The target is an MmcQ/YjbR family DNA-binding protein from Bacteroidales.

Target sequence: MVIFTESLNIEEVRDYCLAKPFVTEDMPFGDGYVTFRIAGKIFCCLPLARGRIVQLKWNPDEFDDVVETYSYVCQAWHWHKRHMIQFDFDESPIPDSVVQMLIDRSYQYVKGRLTKRQKAELGL

Starting nanobody: EVQLVESGGGQVETGGSLRLSCQASGSTFSIDLMAWFRQRPGKEREFVATIYSRDGTTTYGSSVKGRFTISRDNAKSTVYLQMNSLKPEDTAVYYCYALGKRGRSWGQGTQVTVSS

Predicted complex (target, then binder):
Amino acid sequence: MVIFTESLNIEEVRDYCLAKPFVTEDMPFGDGYVTFRIAGKIFCCLPLARGRIVQLKWNPDEFDDVVETYSYVCQAWHWHKRHMIQFDFDESPIPDSVVQMLIDRSYQYVKGRLTKRQKAELGL
Amino acid sequence: EVQLVESGGGQVETGGSLRLSCQASGSTFSIDLMAWFRQRPGKEREFVATIYSRDGTTTYGSSVKGRFTISRDNAKSTVYLQMNSLKPEDTAVYYCYALGKRGRSWGQGTQVTVSS
């Protein structure tokens, strides 16, 4: 019997994002972008029509470090330079732990930038 | 890989209804989601509706929400788009789309024409 271990993929990334506290999902642009937000602020996008791509809001001060550390991470299309990274499951195998870590860092970065009022409303 | 075949397109009067079908074949177990997109004359391809494989969650583009319903029949590997209260602006080529571990697949499209 051969057991295939499935890597995280688009549906698993969606599940991982939605499992985080206070996350909402919407499709605001009419072009097949799924967005995940905390308190209305985007941390993750899935441009579904373009393939198996994950885009993550990123601290621009940490942009050079992450793209130098992970060869499969690059500047996300159509976003402000250095403020959004992306990776593409079709271009490279990516360890599940790295996928989860990148999503976690994006979520924590955006959560940390919420206003005092927004944090109080969420019990943070 | 996944192959997609649409059917059910045609001509209908304003206010009418049509049901599109999309049958998937091949590596269908690898599909994360299926969706409908459309391309209206002179416009870019735009999102219409999505249904996720695992939990069956559906989402809709704002211009069709409340009028269109995406659904599936897993036994037939088929996704449907029920289009009600059709308007001339719904005239487009409608494309079935699947995304999963084998990448993405597009159907060849089916024409829907809504007459005044």

All structures and outcomes here are computed predictions, with nothing measured at the bench.

The first design substitutes T to D at position 57, in CDR2 (numbering runs sequentially along each chain). The threonine only grazes target R14. This scores above the starting nanobody and becomes the parent. D57 forms a salt bridge with R14, so the gain probably comes from giving that positive charge a partner.

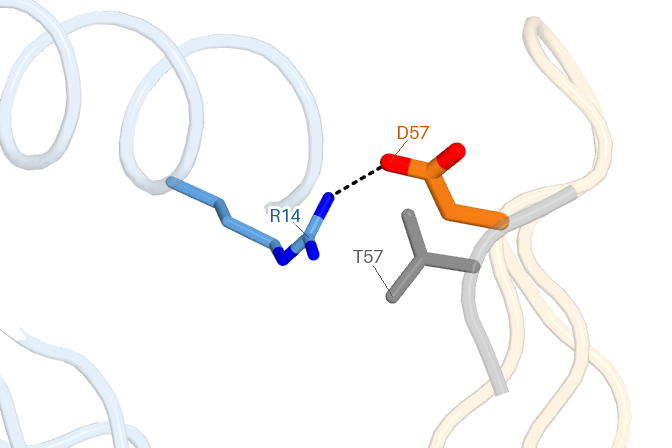
T to D at position 57 beside target R14, with the old side chain gray, the new one orange and target residues blue. Each close-up shows one of several predicted models, with close polar atoms joined by dashes; the text follows the consensus of the predictions, so the two can differ.

Next is Y to L at position 97, in CDR3. The tyrosine rests against target L48 and A49 and hydrogen bonds to the L48 backbone. The result scores far below the parent. Leucine still touches L48 but loses the bond and A49, suggesting that a hydrophobic contact alone is insufficient here.

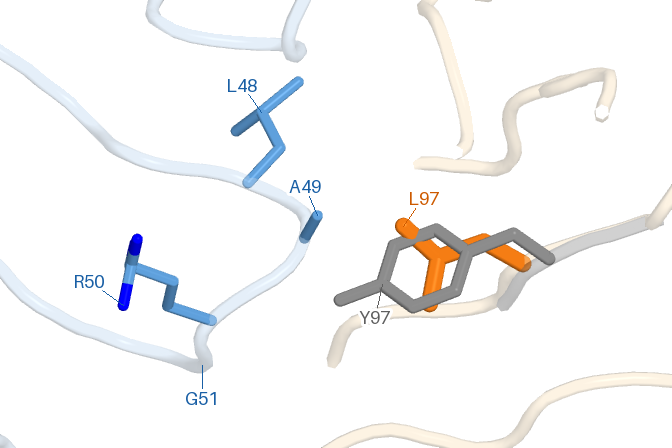
Y to L at position 97, with target L48, A49, R50 and G51.

In CDR1, D to N at position 32 replaces an aspartate that hydrogen bonds to target N9 and lies against N9 and the similarly charged E11. It scores far below the parent. Asparagine removes the charge repulsion but keeps only the E11 contact, so losing N9 may be what hurts in this setting.

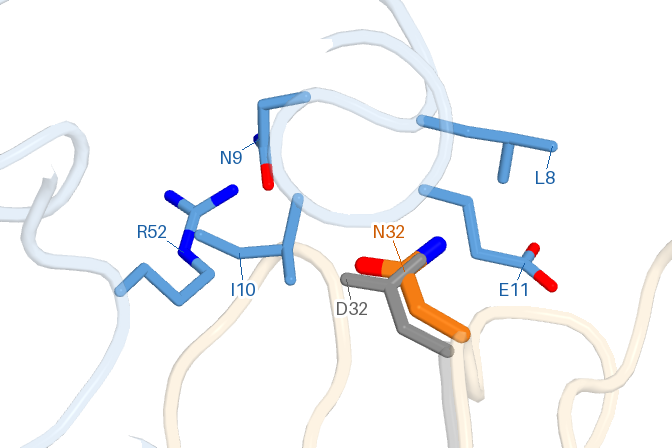
D to N at position 32, near target N9, I10 and E11.

Two CDR2 substitutions come together, Y to W at position 52 and D to S at position 55. The tyrosine touches target E11 and R14, while the aspartate sits near the target's acidic E11 and D15. The pair scores above the parent, and both are carried forward. W52 extends the contacts to target I10 and L48, and S55 hydrogen bonds to E11 through both backbone and side chain. Broader hydrophobic packing and relief of repulsion could each contribute.

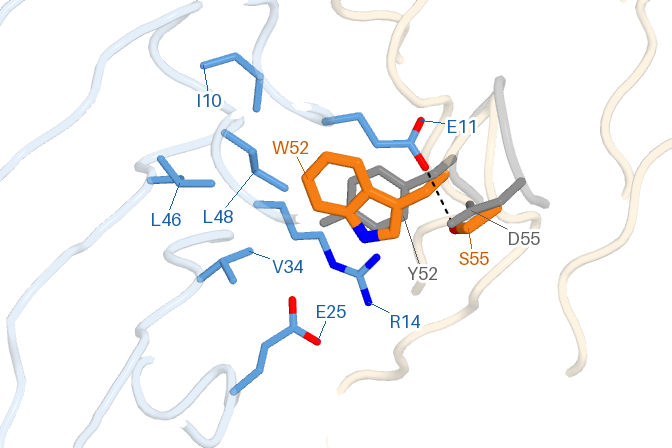
Y to W at position 52 and D to S at position 55, with target I10, E11, R14 and L48.

The same sites change again, with W to R at position 52 and S to A at position 55. These remove the ring spanning target I10, E11, R14 and L48, and the hydroxyl bonded to E11. The design scores far below the parent. It has no reliable predicted placement, so there are no new contacts to read, though an arginine near target R14 is plausibly unfavorable.

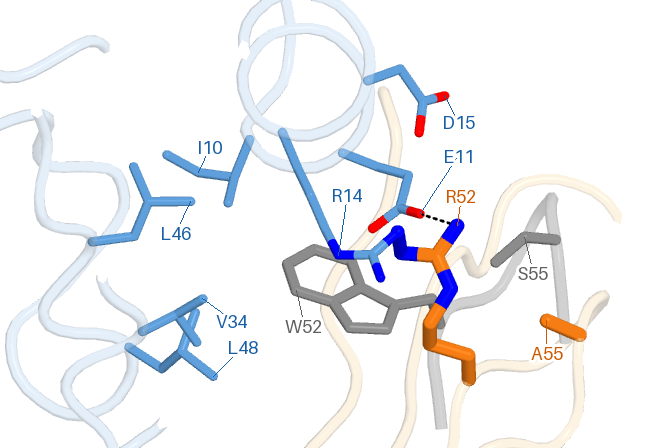
W to R at position 52 and S to A at position 55, with target I10, E11, R14 and D15.

Another design pairs R to K at position 54 with Y to H at position 97. The arginine contacts target E11 and forms salt bridges with E12 and D15, and the tyrosine holds target L48 and A49. This one scores below the parent. K54 keeps only its backbone bond to E11, while H97 retains the hydrogen bond and A49 but stops packing against L48. Either loss could be responsible.

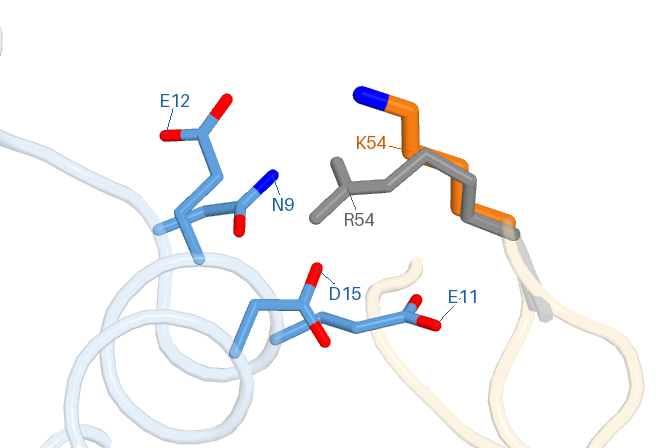
R to K at position 54, near target E11, E12 and D15.

S to W at position 55 is then combined with Y to G at position 97, replacing the hydrogen bond partners of target E11 and the L48 backbone. Together they score far below the parent, and the prediction cannot settle on a binding arrangement. Crowding from tryptophan and a gap left by glycine are both possible causes.

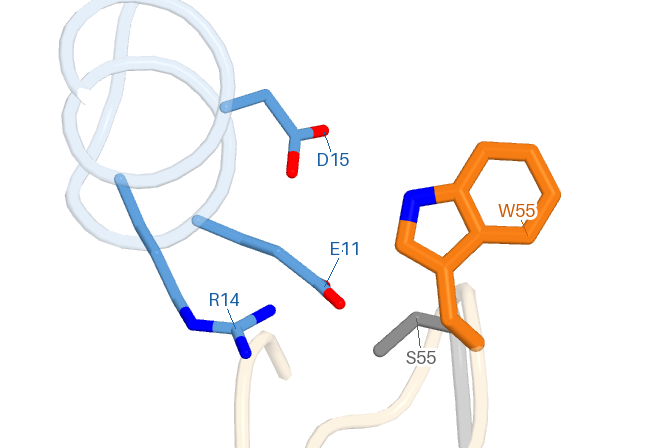
S to W at position 55, with target E11, R14 and D15.

Now take W to K at position 52 with T to W at position 59. The parent's tryptophan covers target I10, E11, R14 and L48, and its threonine touches target M27. The design lands far below the parent. The nanobody docks differently, with K52 pairing with target E25 while close to the positive R14, and W59 against target D26 and M27. Losing the ring at 52 may drive the shift, but the substitutions can't be separated.

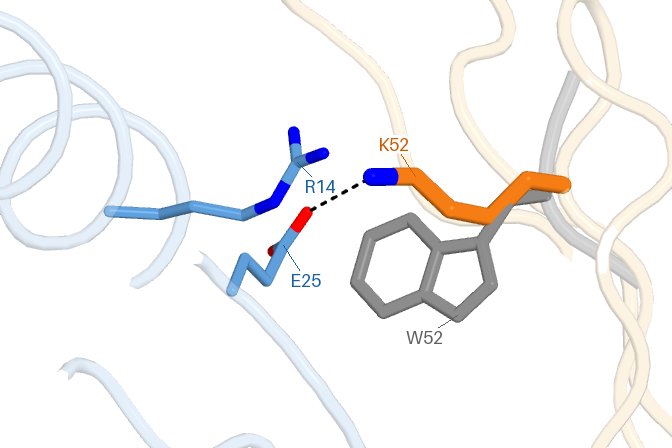
W to K at position 52 near target R14 and E25, with the old binder overlaid on the new pose.

In CDR3, Y to S at position 97 comes with L to S at position 99. The tyrosine engages target L48 and A49, and the leucine lies against target L48, G51 and R52. This scores below the parent. S97 makes no lasting contact and S99 only brushes R52. Framework residues F37 and F47 also lose a contact with target G32 and a backbone bond to target G30, respectively, hinting at wider loosening.

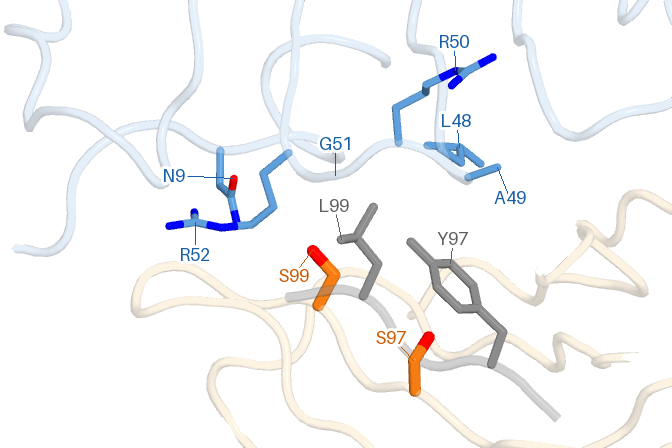
Y to S at position 97 and L to S at position 99, with target L48 through R52.

L to S at position 99 is also tried alone, removing the same packing against target L48, G51 and R52. It scores about level with the parent, which stays in place. Serine again hardly reaches R52, so the leucine's contacts seem dispensable. That points to position 97 as the main source of the previous drop.

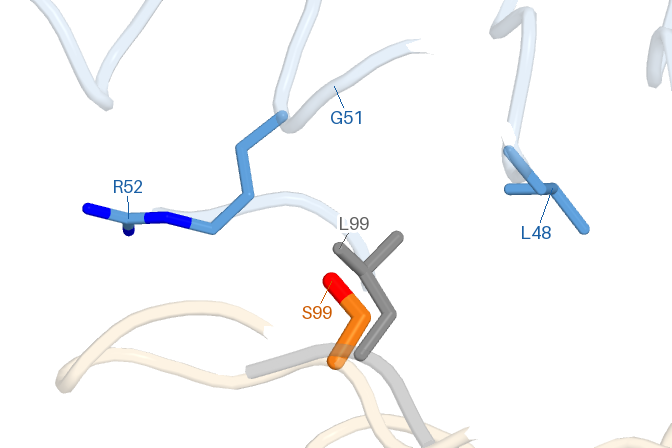
L to S at position 99, beside target L48, G51 and R52.

Y to R at position 97 exchanges the ring on target L48 and A49 for a long, charged side chain. The substitution scores below the parent. Arginine hydrogen bonds to the backbones of both residues but packs against neither, and binder R104 loses its bond to A49. The site appears to want packing and hydrogen bonding together.

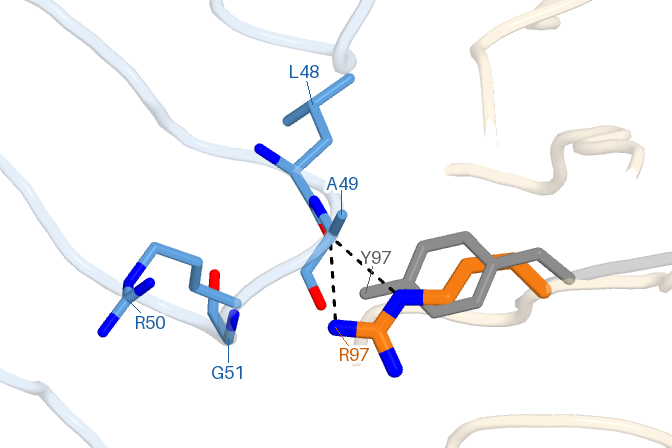
Y to R at position 97, with target L48 through G51.

Back in CDR2, R to E at position 54 accompanies T to L at position 59. The arginine has salt bridges to target E12 and D15, and the threonine touches target M27. The design scores roughly even with the parent and is not kept. E54 loses both bridges but holds its backbone bond to target E11, while L59 reaches target E25, M27 and V34. Either the bridges matter little or the added packing offsets their loss.

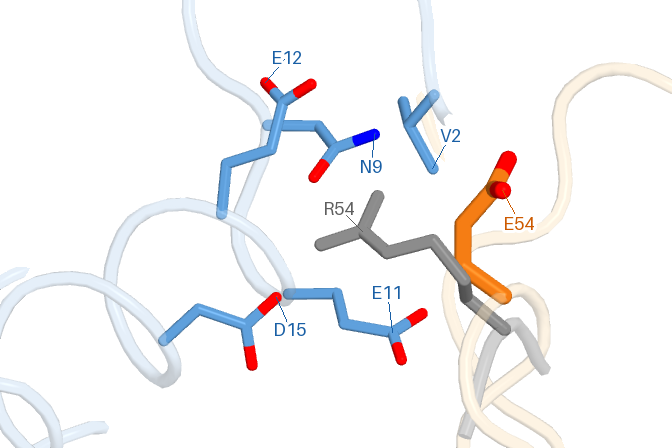
R to E at position 54, near target E11, E12 and D15.

The next pair is D to Y at position 32 and W to Y at position 52. The aspartate hydrogen bonds to target N9, and the tryptophan spans target I10, E11, R14 and L48. This scores far below the parent. Binder Y32 touches target N9 and R52 without the bond, and binder Y52 falls short of I10 and L48. Extra bulk at one site and reduced coverage at the other may both cost something.

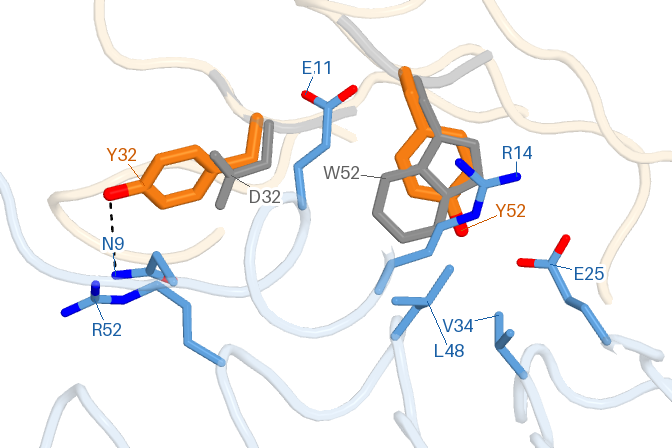
D to Y at position 32 and W to Y at position 52, with target N9, E11, R14, L48 and R52.

W to G at position 52 removes that side chain from target I10, E11, R14 and L48 altogether. It scores below the parent. Glycine scarcely meets E11, and nearby contacts rearrange, with binder R54 losing its bridge to target D15 and gaining one to E6. As a lone substitution, this supports a contribution from the tryptophan itself.

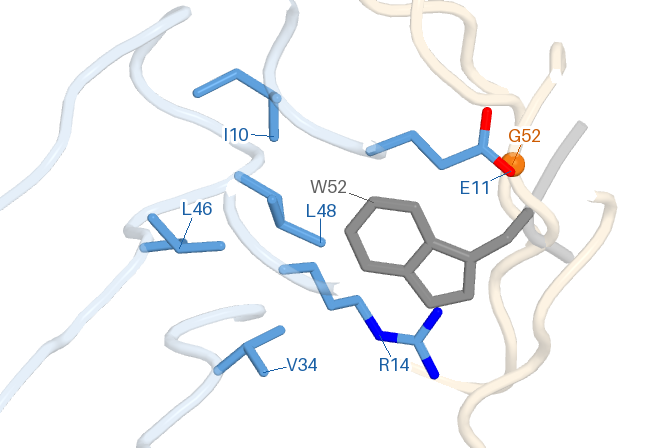
W to G at position 52, with target I10, E11, R14 and L48.

D to A at position 57 is made alongside L to F at position 99. The aspartate pairs with target R14, and the leucine contacts target L48, G51 and R52. The combination scores far below the parent. Alanine loses the salt bridge, while F99 sits against target I10, L48 and R52. The earlier gain from D57 makes the missing bridge a likely factor, though the bulkier ring could also interfere.

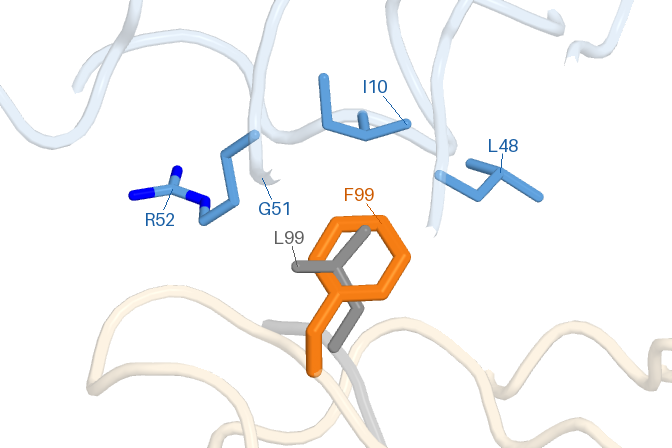
L to F at position 99, among target I10, L48, G51 and R52.

R to H at position 104 alters a CDR3 arginine that leans on target R50 and hydrogen bonds to the backbones of A49 and R50. It scores about the same as the parent, and the arginine stays. Histidine gives up those bonds and touches target G51 instead, so they are probably less important than they look.

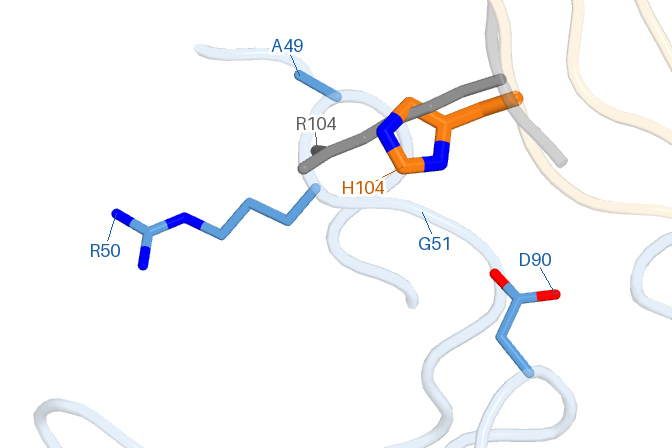
R to H at position 104, with target A49, R50, G51 and D90.

D to N at position 32 returns, now with T to R at position 59. In the parent, the aspartate hydrogen bonds to target N9 and the threonine rests on target M27. This design scores above the parent and replaces it. N32 lies against target N9 and I10, and R59 keeps M27 while adding a salt bridge to target E25, despite the nearby R14. The bridge is an appealing explanation, but R59 is not tested alone. Asparagine also keeps contact with N9 this time, so its surroundings seem to matter.

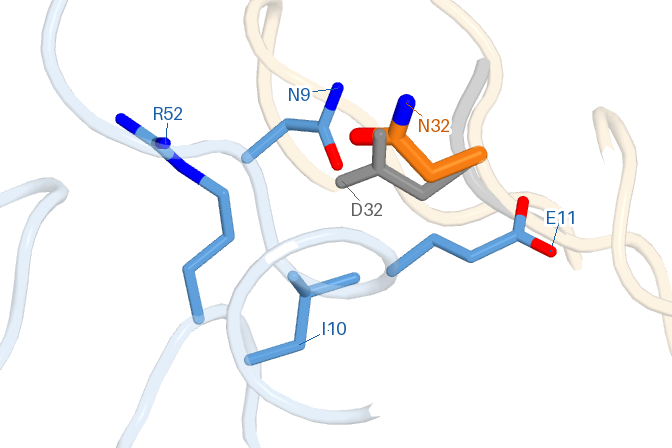
D to N at position 32, with target N9, I10, E11 and R52.

Y to W at position 97 is paired with G to N at position 103. The tyrosine bonds to the target L48 backbone and touches L48 and A49, while the glycine just skims target D90. The result scores far below the parent. W97 keeps only the L48 packing, N103 finds no stable partner, and binder L33 and F37 each lose a contact. The larger ring may fit poorly, or the loop may need glycine's flexibility.

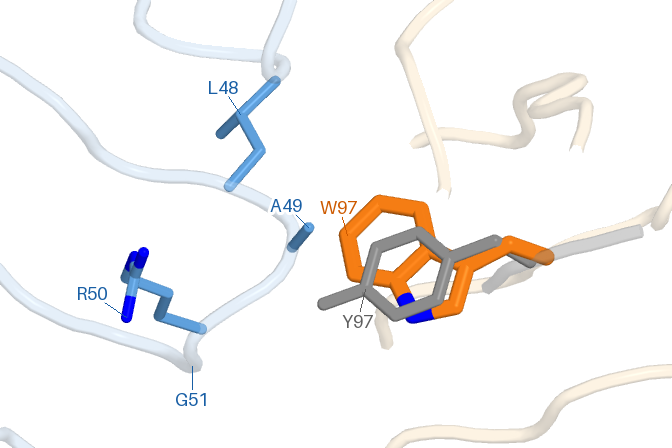
Y to W at position 97, beside target L48 through G51.

N to S at position 32 shortens the side chain lying against target N9 and I10. It scores on a par with the parent and is not adopted. Serine makes only glancing contact with target N9, I10 and E11, which suggests that close packing here adds little in this parent.

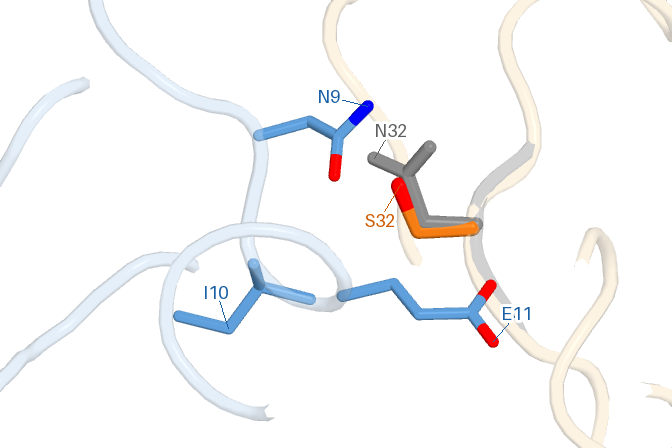
N to S at position 32, near target N9, I10 and E11.

The best design overall carries D to N at position 32, Y to W at position 52, D to S at position 55, T to D at position 57 and T to R at position 59. It scores far above the starting nanobody, and its interface is predicted with confidence.

Final sequence: EVQLVESGGGQVETGGSLRLSCQASGSTFSINLMAWFRQRPGKEREFVATIWSRSGDTRYGSSVKGRFTISRDNAKSTVYLQMNSLKPEDTAVYYCYALGKRGRSWGQGTQVTVSS

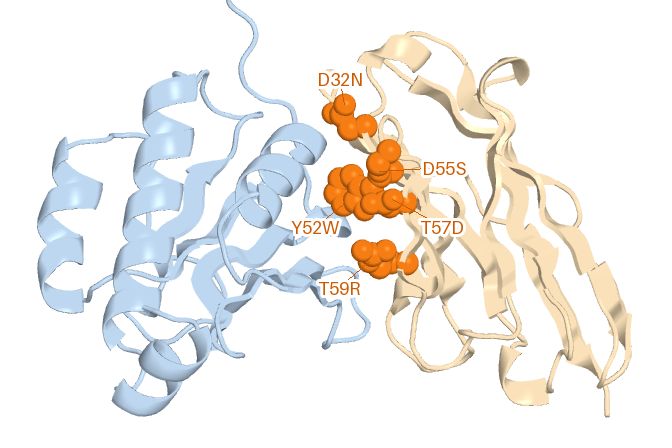
The final complex, with the target pale blue, the binder pale orange and side chains that differ from the start as orange spheres.

For this target, the predictions favor two aromatic anchors on the binder: tryptophan at 52, covering target I10, E11, R14 and L48, and tyrosine at 97, combining packing on target L48 and A49 with a hydrogen bond to the backbone. Around them, they favor a CDR2 matched to the local charges, with an acid at 57 for target R14, a small neutral hydrogen bonder at 55 for E11, and arginine at 59 for E25. The last two are supported only as parts of paired substitutions. Framework F37 and F47 also contact the target, but are untested.

There is more latitude for serine at 99, histidine at 104 and, with the final CDR2, asparagine or serine at 32. Even charge reversal at 54 is tolerated alongside leucine at 59. For predicted binding, the things to avoid are replacing Y97, putting a tiny or positive residue at 52, and leaving target R14 without its acidic partner.